# Fitting a helical minibinder to a Vibrio ArsR regulator

An arginine stands near the start of the target's first helix, its long, charged side chain beside a strip of leucine, isoleucine and valine. The target is an ArsR family transcriptional regulator from Vibrio, possibly one domain of it, and the binder is an 89-residue miniprotein that meets it with its first and third helices. All structures and outcomes here are computed, and none is measured.

Target sequence: MNTDQLRGMILSNLNEVKSVMLSPQSVEIVKWLKESQMTSANLAERLDININNASNRLQKLYKQGYLDRVVDRSSSGGVEYRYRTKKEFFEYLK

Starting binder: MSLKELKKKQADLWDEIDEEVEELKEEVLNSPPEEVIESVKEIKKKLEKVEKIDEEMEEKGGDKEYLEYARKNDKIIMKILEEILKKLQ

This is the structural model for those sequences.
């Protein structure tokens, strides 16, 4: 097996890791967002984490295709989004 | 350590593992195999810490559905990491 073939196989394994189901906390967040929409501030308070950390988690789930978002409030400091779980995932996450 | 603190520590470790797996894709392409092996071993060590947190949460009466998902996820990823090490060694 040459080096390029080995690299391709390892990359395939790593993509498989990335395709594994969400982390346990991410699953919880997606389940909560089925029932209630949240901003980063709402999630930060619920998880007792700082607002930047909460924002990063929500943005990641949004980019992965699990969440929708709308502008909740626009202020001098920037744009705040309100997130919710996409309807097509309600059945998947019991 | 409380269930809440364990759950937060676990979430932080998962975030680190996710970032390191993404970075490992670049290492596979750009680094010698010895560096890839070390990175996989480091990720494996973090996943072992996640497994210990799962055990602690179970002993403290953690939510069974949460822990069933967490343990399944741990096993799948650990198996894949071991397969990578076997290919490289």
């Amino acid at each position: 097996m040459n080096t390029d073939q080995l690299r391709g196989m390892i990359l395939s394994n790593l993509n498989e890791v990335k395709s594994v189901m969400l982390s346990p906390q991410s699953v919880e967040i997606v389940k909560w967002l089925k029932e209630s929409q949240m901003t980063s501030a709402n999630l930060a308070e619920r998880l007792d984490i700082n607002i930047n950390n909460a924002s990063n988690r929500l943005q990641k789930l949004y980019k992965q295709g699990y969440l929708d978002r709308v502008v909740d409030r626009s202020s001098s400091g920037g744009v705040e989004y309100r997130y919710r779980t996409k309807k097509e995932f309600f059945e998947y996450l019991k | 350590m409380s269930l809440k603190e364990l759950k937060k520590k676990q979430a932080d470790l998962w975030d680190e593992i996710d970032e390191e797996v993404e970075e490992l894709k670049e290492e596979v392409l750009n680094s010698p195999p010895e560096e890839v092996i070390e990175s996989v071993k480091e990720i494996k060590k973090k996943l072992e810490k996640v497994e210990k947190i799962d055990e602690e949460m179970e002993e403290k009466g953690g939510d069974k559905e949460y822990l069933e998902y967490a343990r399944k996820n741990d096993k799948i990823i650990m198996k894949i990491l071991e397969e990578i090490l076997k290919k490289l060694q």

Each variant is made from, and compared with, the best design so far. Residues belong to the binder unless marked as the target's.

## Along the two binding helices

Trp14 to Ile with Tyr69 to Val is predicted to be neutral. Position 14, in helix 1, moves from target Ser23 and Pro24 to target Met21. Position 69, in helix 3, loses its packing and its hydrogen bond to the backbone of target Leu22, while Asn73 gains one to the backbone of target Val20. Neither ring appears essential, but the starting design stays.

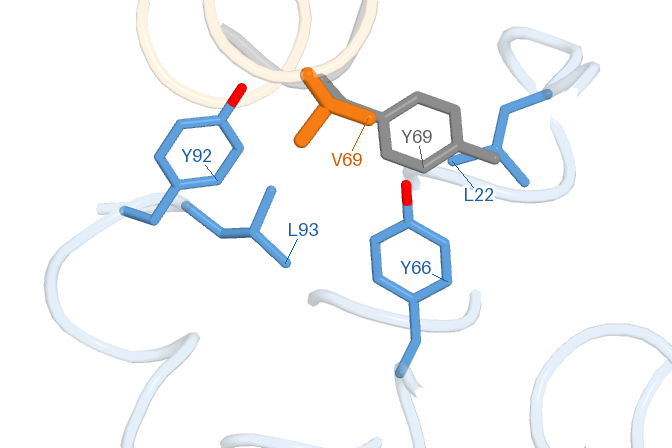
Tyr69 to Val near target Leu22, Tyr66, Tyr92 and Leu93, with the old binder laid onto the new pose (old side chain gray, new orange, target blue). Dashes in these pictures mark polar contacts in a single prediction; only those that persist from model to model count as bonds in the text.

Glu22 to His with Leu29 to Met ranks about the same. Histidine gives up a salt bridge to target Lys18, while methionine keeps target Leu11 and also reaches target Arg7. The loss and gain may cancel.

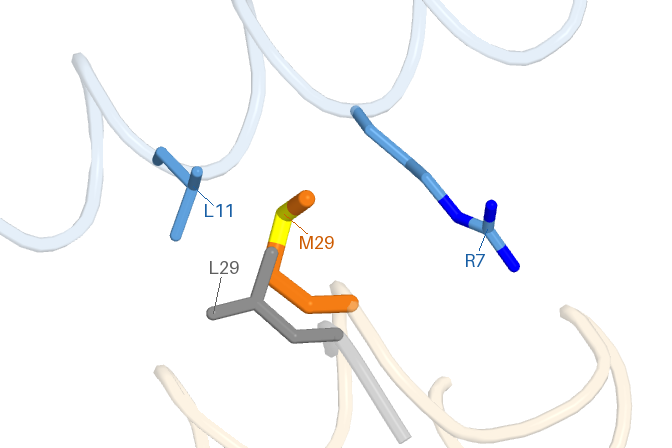
Leu29 to Met beside target Arg7 and Leu11.

Lys8 to Phe, Tyr66 to Trp and Ile84 to Arg are together predicted to be severely damaging. No reliable complex emerges. Ile84 had rested against target Ile10, Asn13 and Leu14, where a long, charged arginine may fit poorly, but any of the mutations could be responsible.

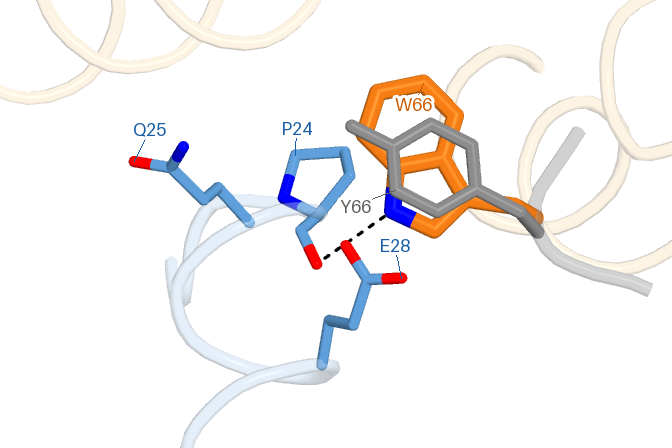
Tyr66 to Trp, with target Pro24, Gln25 and Glu28.

Ile76 to Tyr with Ile84 to Asp is predicted to be tolerated, with no gain. In helix 3, the tyrosine hydrogen bonds to target Glu16, and the aspartate trades contact with target Leu14 for a hydrogen bond to target Asn13. Position 84 can apparently take a short polar side chain.

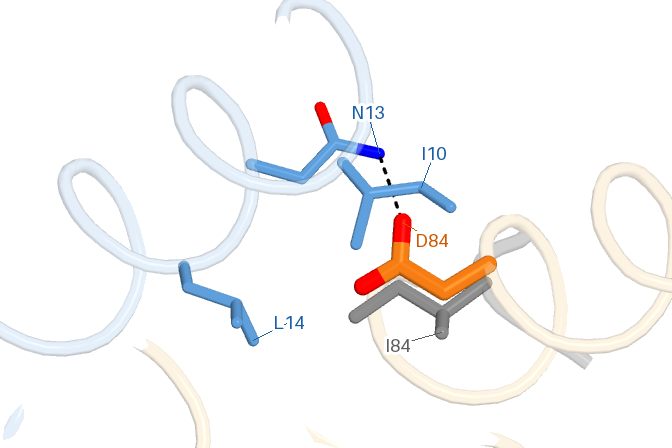
Ile84 to Asp among target Ile10, Asn13 and Leu14.

## The target's central lysines and nearby proline

With Asp18 to Glu and Lys87 to Leu, predicted affinity increases, and both mutations are carried forward. The longer Glu18, midway along helix 1, keeps the salt bridge to target Lys60 and lies against target Met21, though it lets go of target Lys18. Near the binder's end, Leu87 drops a hydrogen bond to target Asn13 and settles on target Met9 and Ile10, natural partners for a nonpolar side chain. Either change could supply the gain.

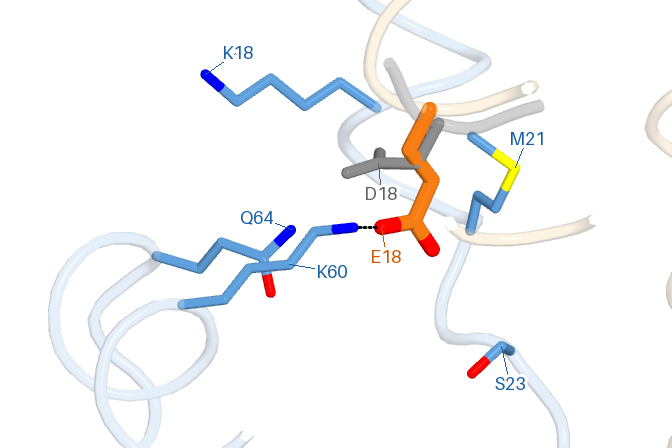
Asp18 to Glu, with target Lys18, Met21, Ser23, Lys60 and Gln64.

Lys8 to Ile, Ala11 to Gln and Tyr66 to Phe are predicted to be neutral as a set and are not kept. Position 8 stays clear of the target, Gln11 hydrogen bonds to target Ser23, and Asp12 loses its salt bridge to target Arg57. Phe66 still covers target Pro24 and Glu28, so the tyrosine's hydrogen bond to the backbone of target Gln25 looks dispensable.

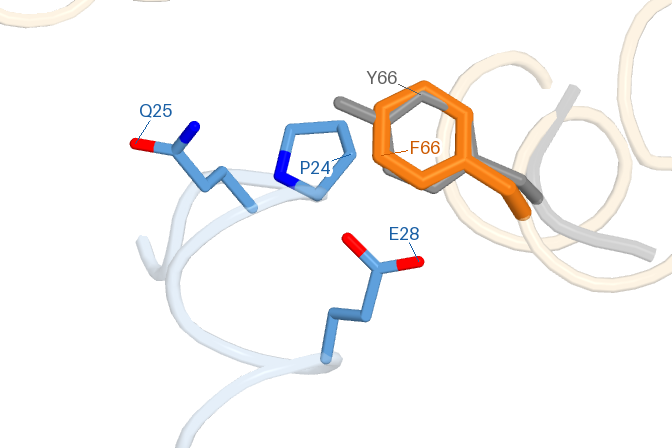
Tyr66 to Phe beside target Pro24, Gln25 and Glu28.

Gln10 to His with Tyr66 to Ile ranks worse. Position 10 touches target Pro24 either way, while Ile66 exchanges target Gln25 for target Val27. Tyr69 leaves the proline, and Asp12 and Asp15 lose salt bridges. A branched side chain may be a poor substitute for a flat ring here.

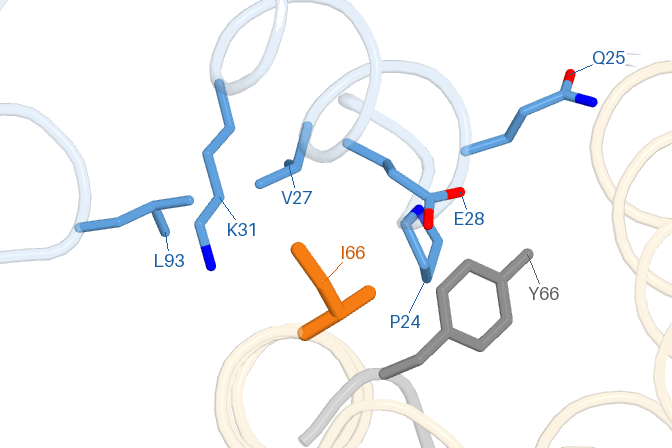
Tyr66 to Ile, with target Pro24, Gln25, Val27 and Glu28.

## Both ends of the target's first helix

Leu24 to Arg with Ile76 to Ala is predicted to be beneficial and becomes the best design so far. Arg24 leans on target Leu14 as leucine did, plausibly through its hydrocarbon stem, and Ile76 had only grazed target Val20. The new contacts lie elsewhere: Ser31 makes a backbone hydrogen bond to target Arg7, and Pro33, in helix 2, meets target Thr3 and Leu6. A shift in how the binder sits may explain the gain.

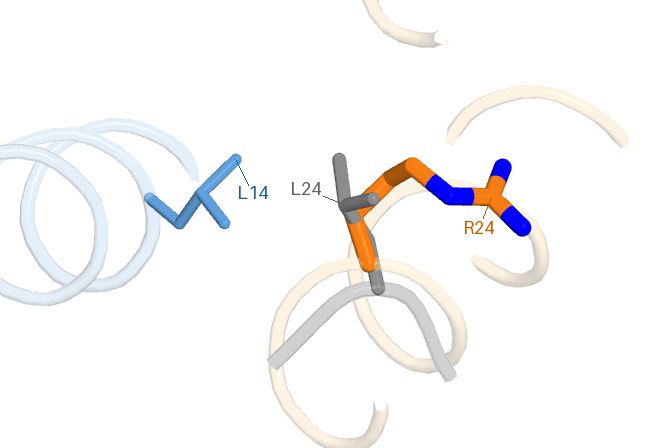
Leu24 to Arg beside target Leu14.

Asn30 to Glu with Tyr66 to Met is computed to be unfavorable. Glu30 only brushes target Arg7, like the asparagine, and forms no salt bridge. Met66 adds target Val27, but Tyr69 again leaves target Pro24. Together with the earlier substitutions, this suggests that position 66 prefers a single aromatic ring.

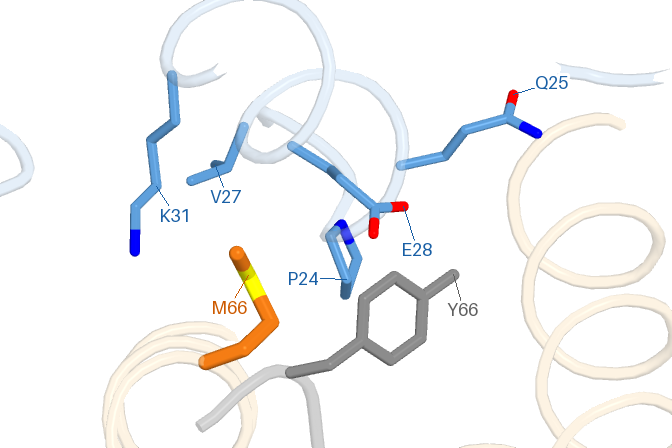
Tyr66 to Met, with target Pro24, Gln25, Val27, Glu28 and Lys31.

Predicted affinity decreases with Trp14 to Met and Asp63 to Ser. Methionine keeps target Ser23 and Pro24 but loses target Met21, while loop position 63 has no lasting contact in either form. These small differences do not clearly explain the result.

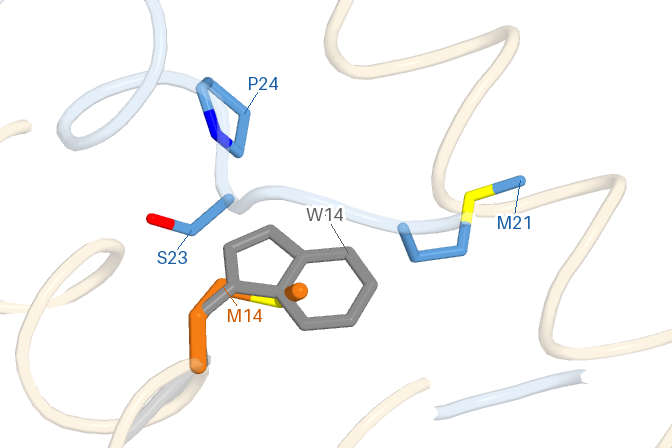
Trp14 to Met near target Met21, Ser23 and Pro24.

## The hydrophobic strip

Arg24 to Leu, Val28 to Ala and Glu83 to Lys are jointly predicted to be deleterious. Position 24 stays on target Leu14, and Lys83 comes to rest on target Asn13. Ala28, late in helix 1, retains the backbone hydrogen bond to target Arg7 but loses valine's packing against target Arg7, Ile10 and Leu11. Pro33 also lifts away. Alanine may be too small, though undoing Arg24 could matter too.

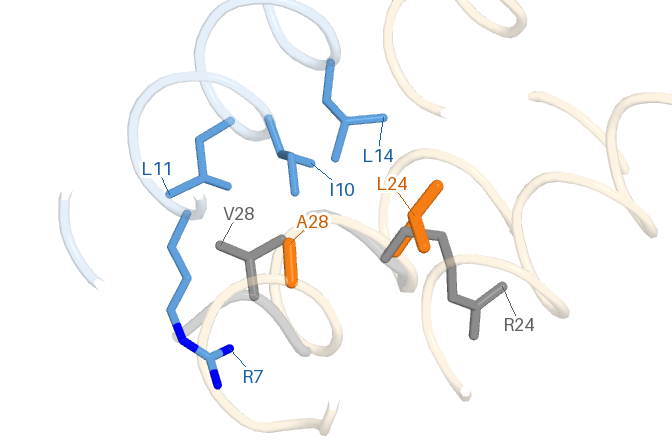
Val28 to Ala and Arg24 to Leu, with target Arg7, Ile10, Leu11 and Leu14.

Val21 to Ala with Leu87 to Met ranks far worse. Alanine scarcely reaches target Val17, which valine had covered. Met87 holds target Met9 but loses target Leu6 and Ile10, and Pro33 detaches again. Thinner nonpolar packing at both places is a likely cause.

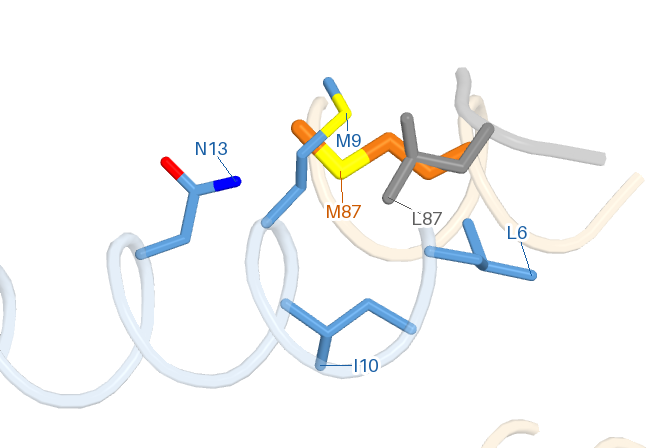
Leu87 to Met among target Leu6, Met9, Ile10 and Asn13.

Trp14 to Lys, Ser31 to Asn and Ile80 to Leu are predicted to be advantageous together, and all are kept. Lys14 gives up most of tryptophan's contact, and Asn31 preserves the loop's backbone hydrogen bond to target Arg7. Leu80 stays on target Glu16 and Val17 and adds a backbone hydrogen bond to target Asn13. Meanwhile Glu18 pairs with target Lys18 and reaches target Gln64 and Tyr66, as Lys4 and Lys7 lose their salt bridges. The benefit may come from this rearrangement, and no single mutation can be credited.

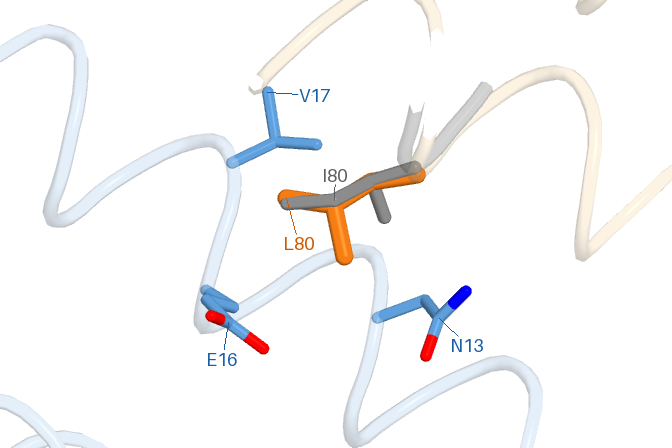
Ile80 to Leu beside target Asn13, Glu16 and Val17, with the old binder laid onto the new pose.

## Around target Val17, Lys18 and Met21

Asp15 to Leu, Val21 to Tyr and Ile77 to Leu are computed to be strongly unfavorable. The binder cannot be placed with confidence, so only the old contacts offer clues. Val21 sat against target Leu14, Val17 and Lys18, and Ile77 against target Val17, Val20 and Met21. This snug center may have no room for tyrosine.

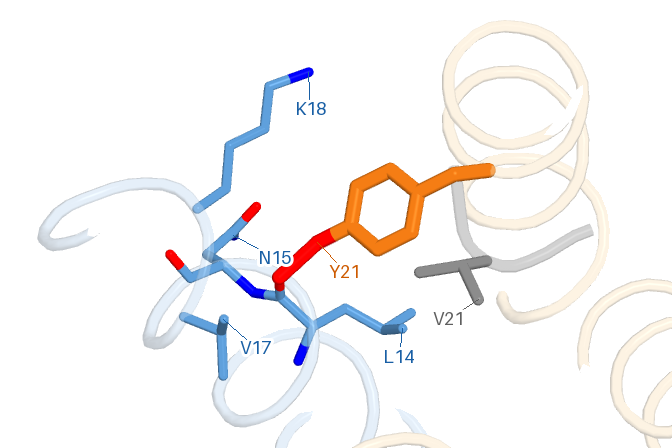
Val21 to Tyr, with target Leu14, Asn15, Val17 and Lys18.

With Glu18 to His and Pro33 to Trp, predicted affinity decreases sharply. Histidine keeps glutamate's packing and hydrogen bonds to target Tyr66, but forfeits the salt bridge to target Lys18. Trp33 exchanges target Thr3 for target Ile10, and Asn31 loses its bond to target Arg7. Both the missing charge and the added bulk are plausible causes.

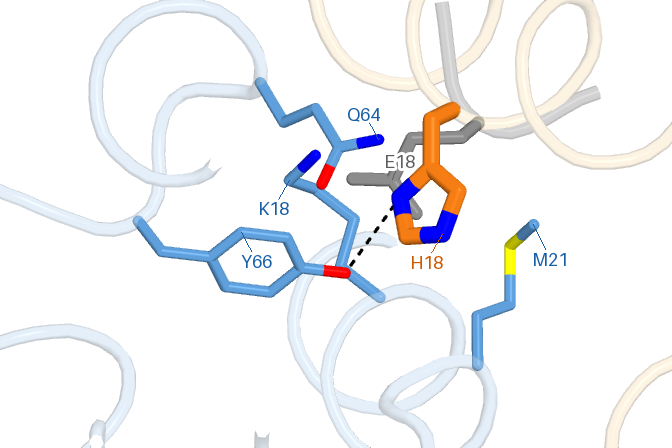
Glu18 to His among target Lys18, Met21, Gln64 and Tyr66.

Glu18 to Met, Val28 to Asp and Leu80 to Arg are predicted to be damaging in combination. Methionine also keeps the packing without the salt bridge. Asp28 loses valine's hold on target Arg7, Ile10 and Leu11, as might be expected of a carboxylate facing a largely nonpolar patch. Arg80 remains against target Asn13, Glu16 and Val17, so the other two mutations seem likelier culprits.

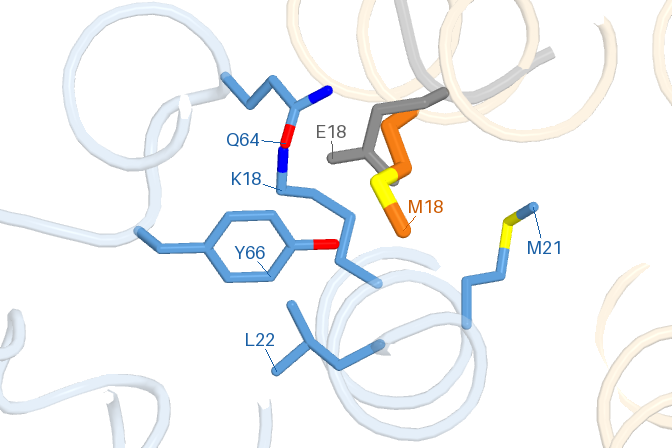
Glu18 to Met, with target Lys18, Met21, Leu22, Gln64 and Tyr66.

## What this target wants from a binder

The best design overall carries Trp14 to Lys, Asp18 to Glu, Leu24 to Arg, Ser31 to Asn, Ile76 to Ala, Ile80 to Leu and Lys87 to Leu. It ranks far better than the start, and its interface is predicted with confidence.

Final binder: MSLKELKKKQADLKDEIEEEVEERKEEVLNNPPEEVIESVKEIKKKLEKVEKIDEEMEEKGGDKEYLEYARKNDKAIMKLLEEILKLLQ

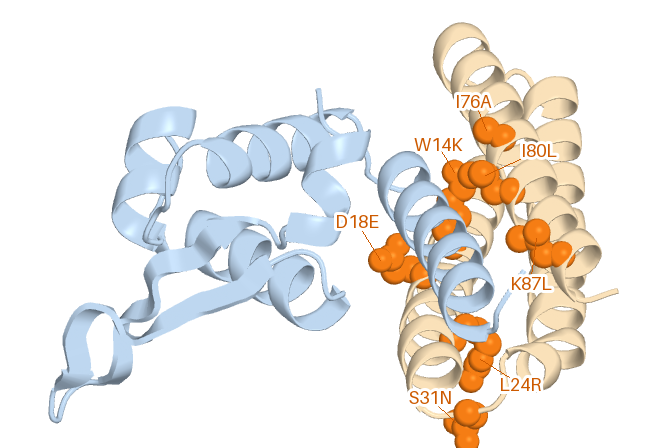
The final complex, with the target pale blue, the binder pale orange and side chains that differ from the start as orange spheres.

The predictions favor medium-sized nonpolar side chains along the target's first helix. Val21 and Val28 supply them from one side, and Ile77, Leu80, Ile84, Leu87 and Leu88 from the other, although position 84 also tolerates aspartate. At target Arg7, they favor backbone hydrogen bonds from positions 28 and 31, with a compact Pro33 alongside. Near target Lys18 and Met21, they favor glutamate at position 18, which offers both charge and reach.

Because mutations always come in groups, the cautions are inferences. The predictions argue against shrinking or greatly enlarging Val21, making Val28 small or acidic, removing the charge at position 18, adding bulk at position 33, and replacing the binder's Tyr66 with an aliphatic or larger side chain. Trp14 and the salt bridges at the binder's N-terminus appear expendable, provided the hydrophobic strip stays closely covered.